A tryptophan in a loop, set between a leucine and a proline, marked the binding site on this target, a lipoyl-binding domain-containing protein from Aeropyrum. Beside it lay strands bearing both hydrophobic residues and glutamates. All structures and outcomes here were computed, so experiments might show different effects.

Target: MASESLVRIPLDLWPRRGGWRGKVVRVYKKPGDLVEKGEVLAEIEIEKAILEVESPVSGRVRSIVGEGEEVTPESVVAVVEGHGDGGGEAEA

Starting minibinder, 89 residues: QRLTRREAERLLVALGRRLGRSEEEIALVREFFATAPDLDPDDEEFAAPPGDGDRMFRQFLRQLRRPRGAEAYRRFQALQLIRWLLRRQ

Folding the sequences together gives this model.
């Protein structure tokens, strides 16, 4: 049974506390695409910095943000359905 | 705890070598510190504690390779790596 991973911007990459938004400036995948753990899904611009959001698991992209979309630390950048390498079998 | 530019450079060069980074990648780190001001690890604008050191180092190198990277963000990334290293040490 496949599991879904909600991909968010890692908070340790977020350069400011509160009050600002990023913008999706590049998207590398489309729904249906396969991705590997660590593969870059999208680039987010925040105050001139470009953050690269990686998939935390291997799997298939179910949904992903669009270029030009505004994002915050709470945004879901992508949903990846997969047999990720984070758990092995079953109960995970 | 505030670190001088040289102390921060030494720490991140050592970390890069421990992570198996090439001498070309290490040179990018040294180049960053050659022009960077002293780091302020207590800047209240930084959001969250450091997470995964290897991922953060990879992201820092990618930022250093960009020809027009944001200098404030580069300093933030360096600080996050130093904070990660000091918590582990």
């Amino acid at each position: 049974m496949a599991s879904e991973s909600l991909v968010r911007i890692p908070l340790d990459l977020w350069p400011r506390r509160g009050g600002w938004r990023g913008k999706v400036v590049r998207v590398y995948k489309k729904p249906g695409d396969l991705v590997e753990k660590g593969e870059v899904l999208a680039e987010i611009e925040i105050e001139k910095a470009i953050l690269e959001v990686e998939s935390p698991v291997s799997g298939r992209v179910r949904s992903i943000v669009g270029e030009g979309e505004e994002v915050t630390p709470e945004s879901v950048v992508a949903v990846v359905e997969g047999h990720g390498d984070g758990g092995g079998e079953a109960e995970a | 705890q505030r670190l001088t530019r040289r102390e921060a450079e030494r720490l991140l060069v050592a970390l890069g070598r421990r992570l198996g980074r090439s001498e070309e990648e290490i040179a990018l780190v040294r180049e960053f510190f050659a022009t960077a001001p002293d780091l302020d690890p207590d800047d209240e604008e930084f959001a969250a504690p450091p997470g995964d050191g290897d991922r953060m180092f990879r992201q820092f190198l990618r930022q250093l390779r960009r020809p027009r990277g944001a200098e404030a963000y580069r300093r933030f990334q360096a600080l996050q790596l130093i904070r990660w290293l000091l918590r582990r040490q």

The binder met the site mainly with helices 3 and 4 and the loops before them. Each mutant was made from, and compared with, the best design so far, called the template.

## Mutant 1: E44W and R58H

With E44W and R58H, the complex was predicted to form less readily, and the starting design remained the template. Binder E44, in a loop, had only grazed target R17, while R58 on helix 3 had formed a salt bridge with target E54. A shorter, mostly neutral histidine would struggle to keep that bridge, but the mutant could not be placed reliably and neither mutation could be singled out.

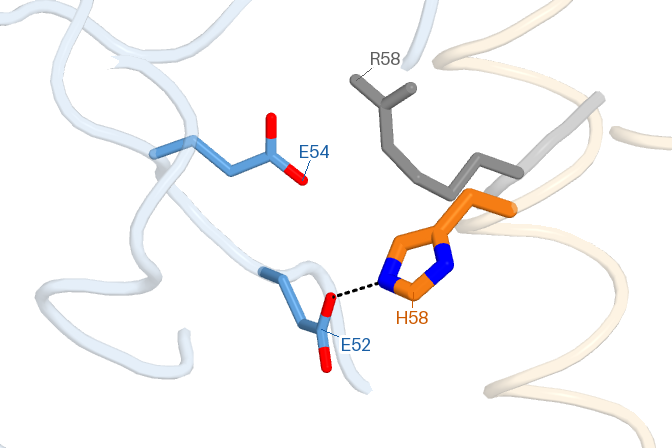
R58H is shown near target E52 and E54, with the old side chain gray, the new one orange and target residues blue. Dashes in these pictures mark polar contacts in a single prediction; some don't hold up in repeat predictions, and the text doesn't count them.

## Mutant 2: Q63N and R74L

Carrying Q63N and R74L, the mutant far outperformed the template in predicted binding and replaced it. On helix 3, binder Q63 had hardly reached target I50, whereas N63 packed against target A49 and I50 and hydrogen-bonded to the I50 backbone. The shorter amide seemed to suit this strand. Position 74 on helix 4 made no stable contact either way, though an indirect contribution remained possible. Elsewhere, binder F46, A47 and P49 engaged target W20, R16 and L11, respectively, while salt bridges from binder R62 to target E54 and from R66 to target E43 disappeared.

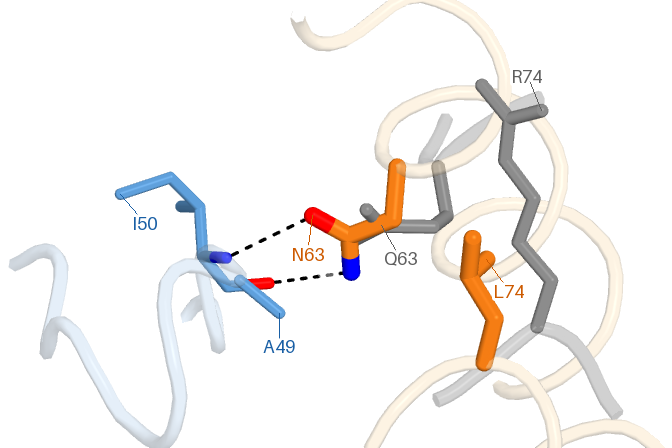
Q63N and R74L are shown with target A49 and I50.

## Mutant 3: R55E and R62Y

R55E and R62Y were predicted to leave a much poorer binder and were dropped. Both arginines sat on helix 3, where R55 had paired with target D12 and R62 with target E43 and E52. Removing their positive charges and adding a negative one probably suited this acidic surface badly. No trustworthy pose emerged to show which mutation mattered more.

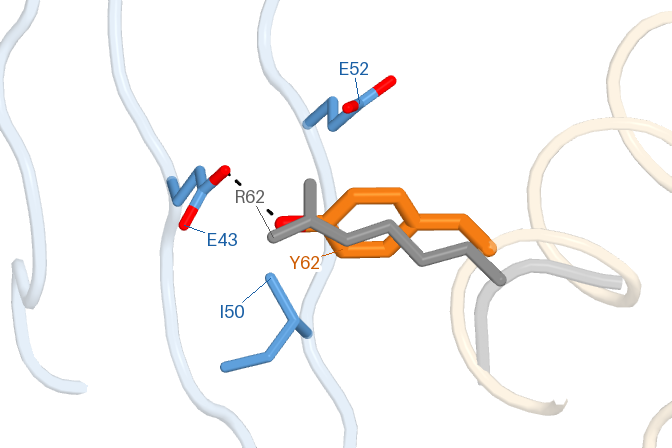
R62Y is shown with target E43, I50 and E52.

## Mutant 4: D43E

With D43E applied, modelled binding was reduced, and the template stayed. Neither acid held a steady target contact from this binder loop position. Further along the loop, F46, A47 and P49 lost their contacts, while A48 met target L11 and G51 bonded to target D12. The longer side chain may have shifted the loop, but the contacts gave no clear explanation.

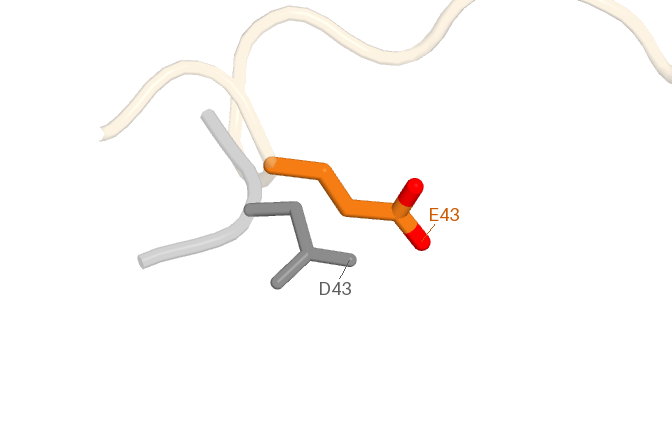
D43E is shown with no target residue close enough to draw.

## Mutant 5: M56K

Upon M56K, the complex was expected to form less readily, so methionine was kept. Binder M56 on helix 3 had packed against target L13. Lysine retained that contact and added a salt bridge and a backbone hydrogen bond with target D12, while binder F46, A47 and P49 again disengaged. The cost of shedding water from a charge beside a leucine may have outweighed the new bonds.

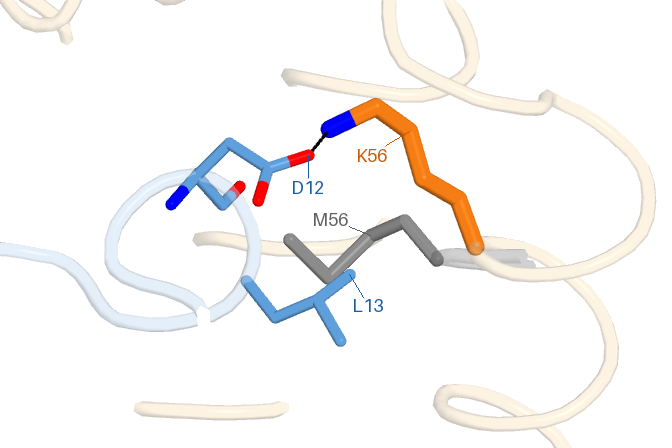
M56K is shown with target D12 and L13.

## Mutant 6: R55Y

The R55Y mutant outperformed the template as a predicted binder and took its place. On helix 3, R55 had packed against target P10 and L13 and formed a salt bridge with D12. Tyrosine gave up the bridge, packed against target L13 and E54, and hydrogen-bonded to the E52 backbone. A ring with a polar tip plausibly suited this spot between a leucine and a strand.

Binder E44 also gained packing on target P15 and a hydrogen bond to the R16 backbone, and F46 moved from target W20 to R16. The loop contacts lost in mutants 4 and 5 vanished here too, so they were evidently dispensable.

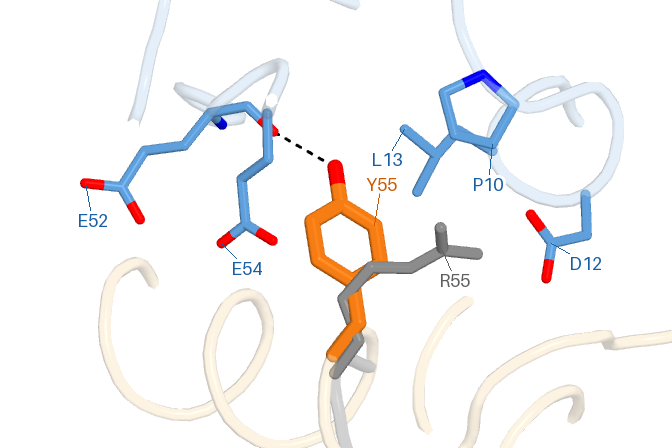
R55Y is shown with target P10, D12, L13, E52 and E54.

## Mutant 7: A47Y and G69A

Against the template, A47Y and G69A gave a far poorer binder in the prediction and were discarded. Both binder loop residues had only brushed the target. Y47 now spread over target L11, W14, P15, R16 and P73, and A69 packed on target A49, but binder E44 and F46 lost their hold on target P15 and R16. The ring may have displaced its own loop, or losing glycine may have strained the other one.

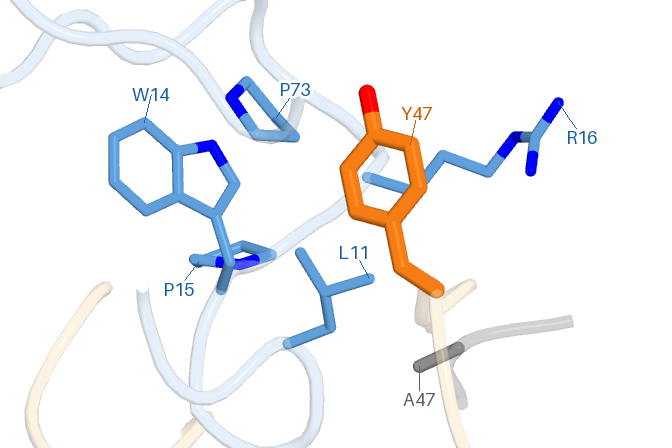
A47Y is shown with target L11, W14, P15, R16 and P73, with the old binder overlaid on the new pose.

## Mutant 8: Y55R and N63Q

With Y55R and N63Q applied, predicted binding was greatly reduced, and the template stood. These reversions on helix 3 restored the salt bridge from position 55 to target D12 and kept position 63 against target A49, but removed the hydrogen bonds to the backbones of target E52 and I50. Since R55Y alone had made a smaller difference, the size of the loss suggested that N63 mattered as well.

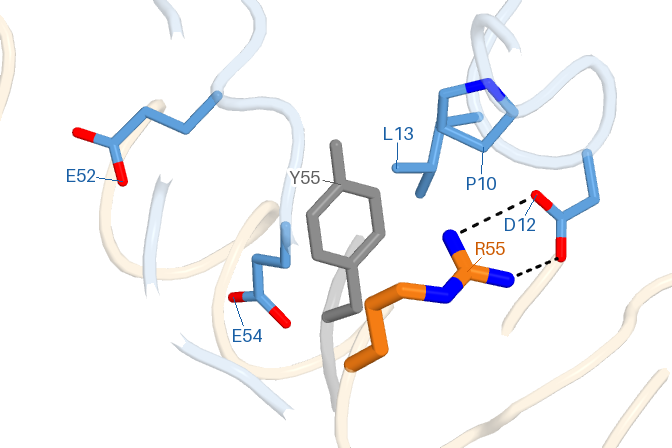
Y55R is shown with target P10, D12, L13, E52 and E54.

## Mutant 9: R66Y

Upon R66Y, the complex was predicted to form about as readily, and the template was retained. Binder R66, in the loop after helix 3, had rested on target I50, whereas tyrosine found no lasting contact. That packing apparently contributed little.

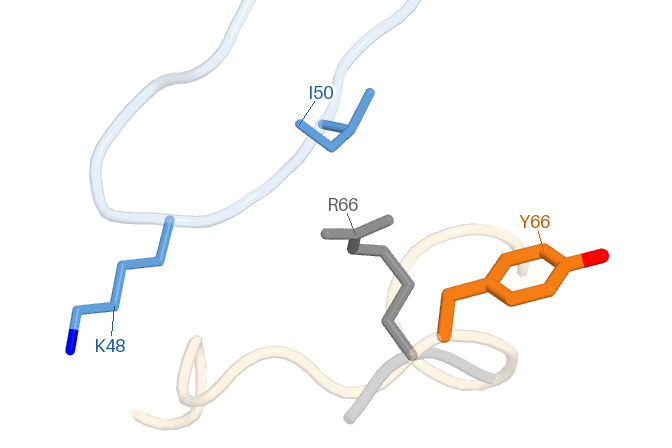
R66Y is shown with target K48 and I50.

## Mutant 10: A70H and Q77S

With A70H and Q77S, the template remained by far the better predicted binder. Histidine packed on target K48 and A49, as alanine had from the same binder loop position. On helix 4, serine lost the faint contact of Q77 with target L51. Binder Y73 also lost its hydrogen bond to the target L13 backbone, and E44 let go. A bulkier residue at 70 may have nudged helix 4, though Q77S could also have been responsible.

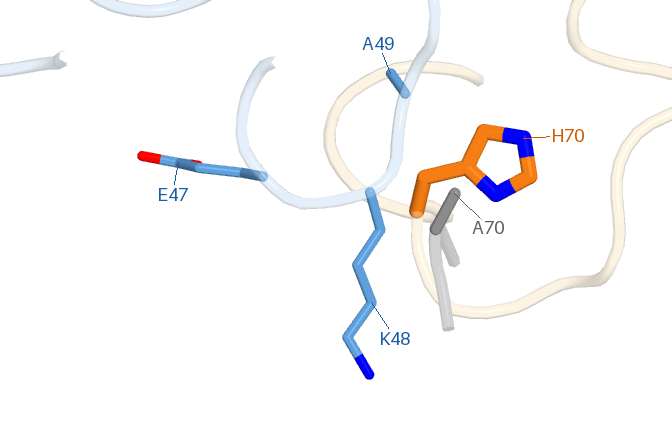
A70H is shown with target E47, K48 and A49.

## Mutant 11: F46V

F46V was predicted to make a poorer binder and was not kept. The ring of binder F46 had lain against target R16, while valine merely skimmed target W14. Nearby, binder E44 lost its contacts with target P15 and R16. An aromatic face suits an arginine side chain, and the small, branched valine probably could not hold the loop in the same place.

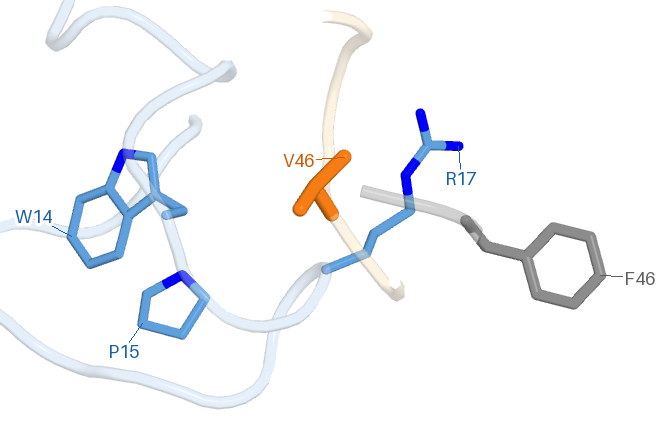
F46V is shown with target W14, P15 and R17, with the old binder overlaid on the new pose.

## Mutant 12: F76N

With F76N applied, computed binding fell sharply, so phenylalanine stayed. From helix 4, binder F76 had covered target L13, W14 and P15, whereas asparagine scarcely reached P15. A small polar amide was presumably a poor substitute on this hydrophobic patch, and new contacts from binder A47, P50 and Y73 did not compensate.

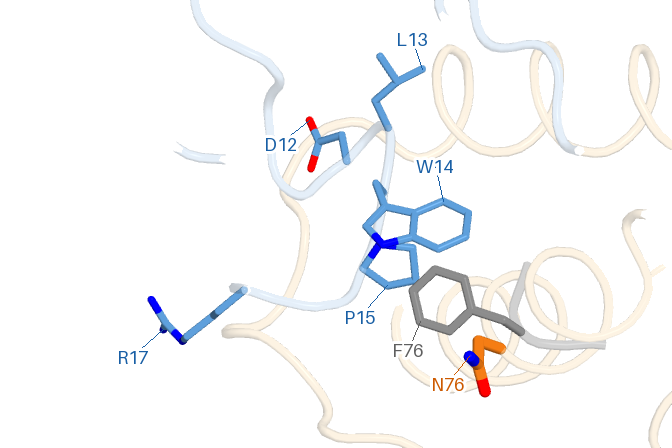
F76N is shown with target D12, L13, W14, P15 and R17.

## Mutant 13: Y55P

Upon Y55P, the modelled complex formed far less readily, and the mutation was dropped. Proline made no stable contact, forfeiting the tyrosine's packing on target L13 and E54 and its bond to the E52 backbone. Both arginine and tyrosine had been long enough to reach the target. Proline also lacks a backbone NH and may have distorted helix 3.

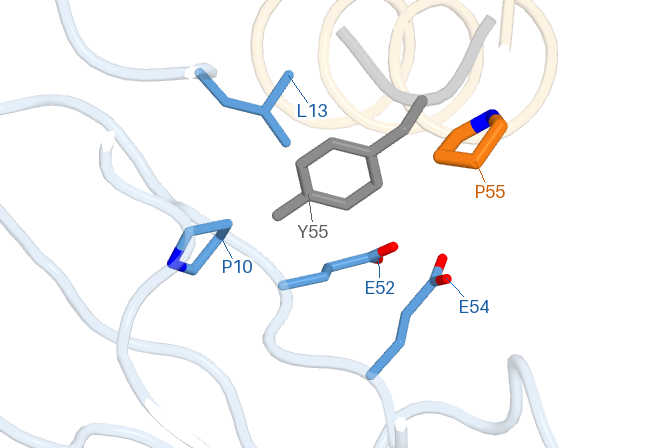
Y55P is shown with target P10, L13, E52 and E54.

## Mutant 14: N63D

Against N63D, the template remained much the better binder in the prediction. Binder N63 had packed on target A49 and hydrogen-bonded to the I50 backbone, while the mutant had no dependable pose. Aspartate matches asparagine in size but is charged and cannot donate a hydrogen bond. Together with the glutamine variants, this suggested a need for both short length and a neutral amide.

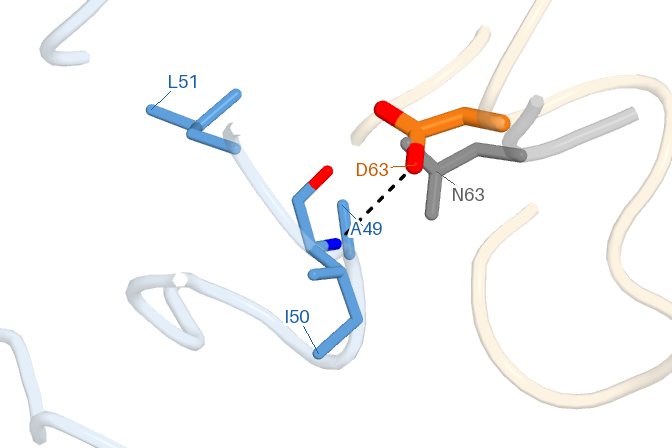
N63D is shown with target A49, I50 and L51.

## Mutant 15: A72K and Y73K

A72K and Y73K, both on helix 4, were predicted to leave a far poorer binder and were rejected. Position 72 lost its backbone hydrogen bond to target R17. Y73 had bonded to the target L13 backbone and nestled among P15, I46, E47, A49 and L51, but lysine touched only E47 and A49. Placing a charge in this largely hydrophobic pocket was probably costly, although K72 may also have been repelled by target R17.

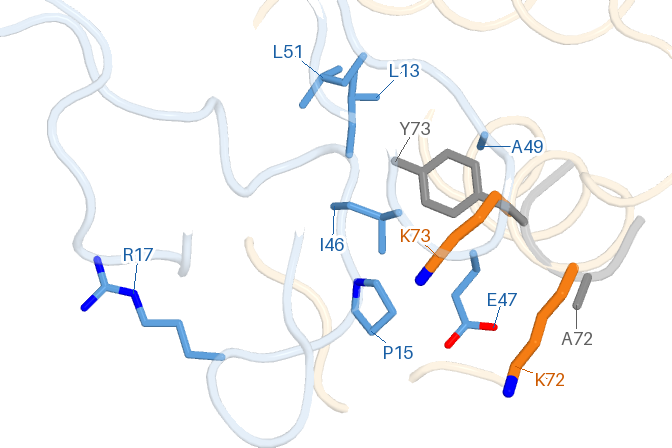
Y73K and A72K are shown with target L13, P15, R17, I46, E47, A49 and L51.

## Mutant 16: Q80Y

With Q80Y applied, expected binding was greatly reduced, and the template was unchanged. Binder Q80 on helix 4 had hydrogen-bonded to the backbone of target D12. Tyrosine bonded to the D12 side chain instead and packed on target D12 and L13, while binder E44 and F46 lost their contacts. The ring may have been too bulky to preserve the original fit.

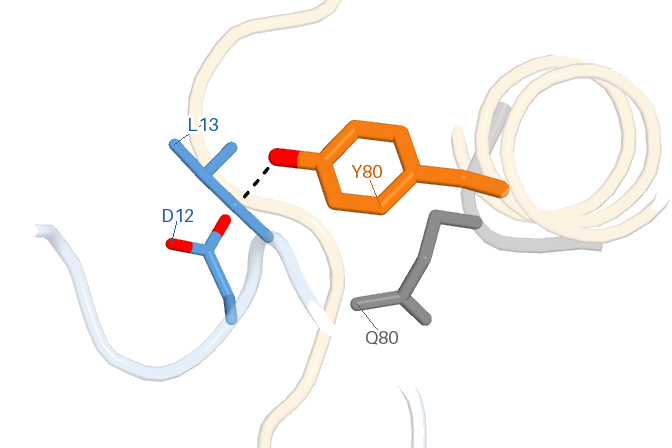
Q80Y is shown with target D12 and L13.

## Mutant 17: Y73M

Upon Y73M, the complex was predicted to form much less readily, so tyrosine stayed. Methionine packed against target P15, W20, I46 and A49, but lost E47, L51 and the hydrogen bond to the L13 backbone. Hydrophobicity alone was apparently insufficient at this helix 4 position. Like lysine, methionine lacked both the rigid ring and the hydroxyl.

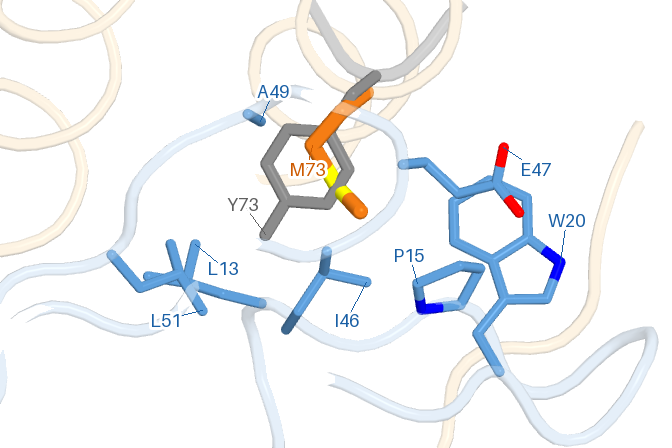
Y73M is shown with target L13, P15, W20, I46, E47, A49 and L51.

## Mutant 18: Q77N

With Q77N, the template remained the better predicted binder. This helix 4 position traded a marginal contact with target L51 for one with target L13, which did little to explain the result. Binder E44 disengaged and M56 lost its packing on target D12. Asparagine, like serine, is shorter than glutamine and less favorable in a helix, so the effect may have been indirect.

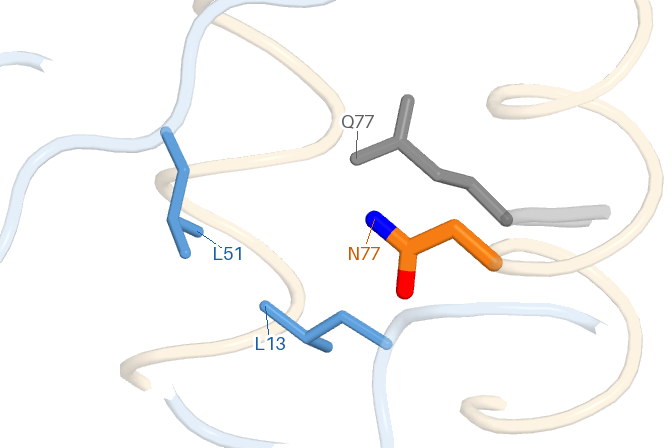
Q77N is shown with target L13 and L51.

## What the predictions favored

The best design was mutant 6, which carried Q63N, R74L and R55Y. It had a confidently modelled interface and was predicted to bind far better than the starting design.

Final sequence: QRLTRREAERLLVALGRRLGRSEEEIALVREFFATAPDLDPDDEEFAAPPGDGDYMFRQFLRNLRRPRGAEAYLRFQALQLIRWLLRRQ

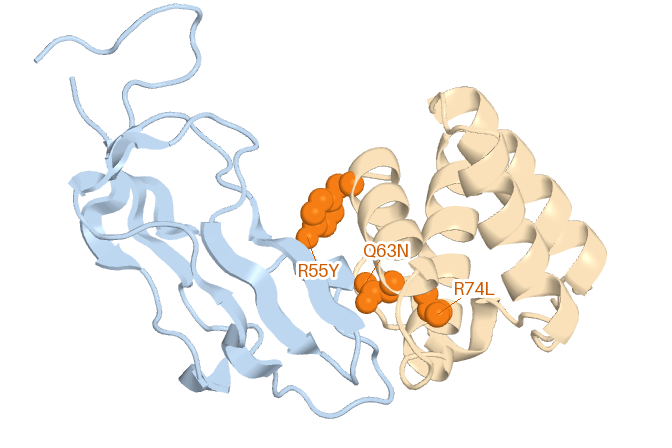
The final complex is shown with the target pale blue, the binder pale orange and side chains that differ from the start as orange spheres.

The predictions favored aromatic side chains on the target's hydrophobic patches, combined with hydrogen bonds to its backbone. On helix 4, this meant F76 over target L13, W14 and P15, Y73 in the adjoining pocket, and glutamine at 80 reaching the D12 backbone. On helix 3, it meant Y55 and a short, neutral N63 along the target strand from A49 to E54, with methionine preferred to lysine at 56. Binder R58 and R62 complemented the target's glutamates, although neither was tested alone. In the loop before helix 3, F46 and E44 held the target around P15 and R16, and the E44 contacts vanished in most of the later, weaker mutants.

The predictions disfavored replacing the aromatic residues, putting a charge at 56 or 63, shortening Q77 and lengthening D43. Added bulk fared badly at 80, as it did in double mutants at 47 and 70, while position 66 tolerated tyrosine. Extra contacts or a new salt bridge did not by themselves improve predicted binding.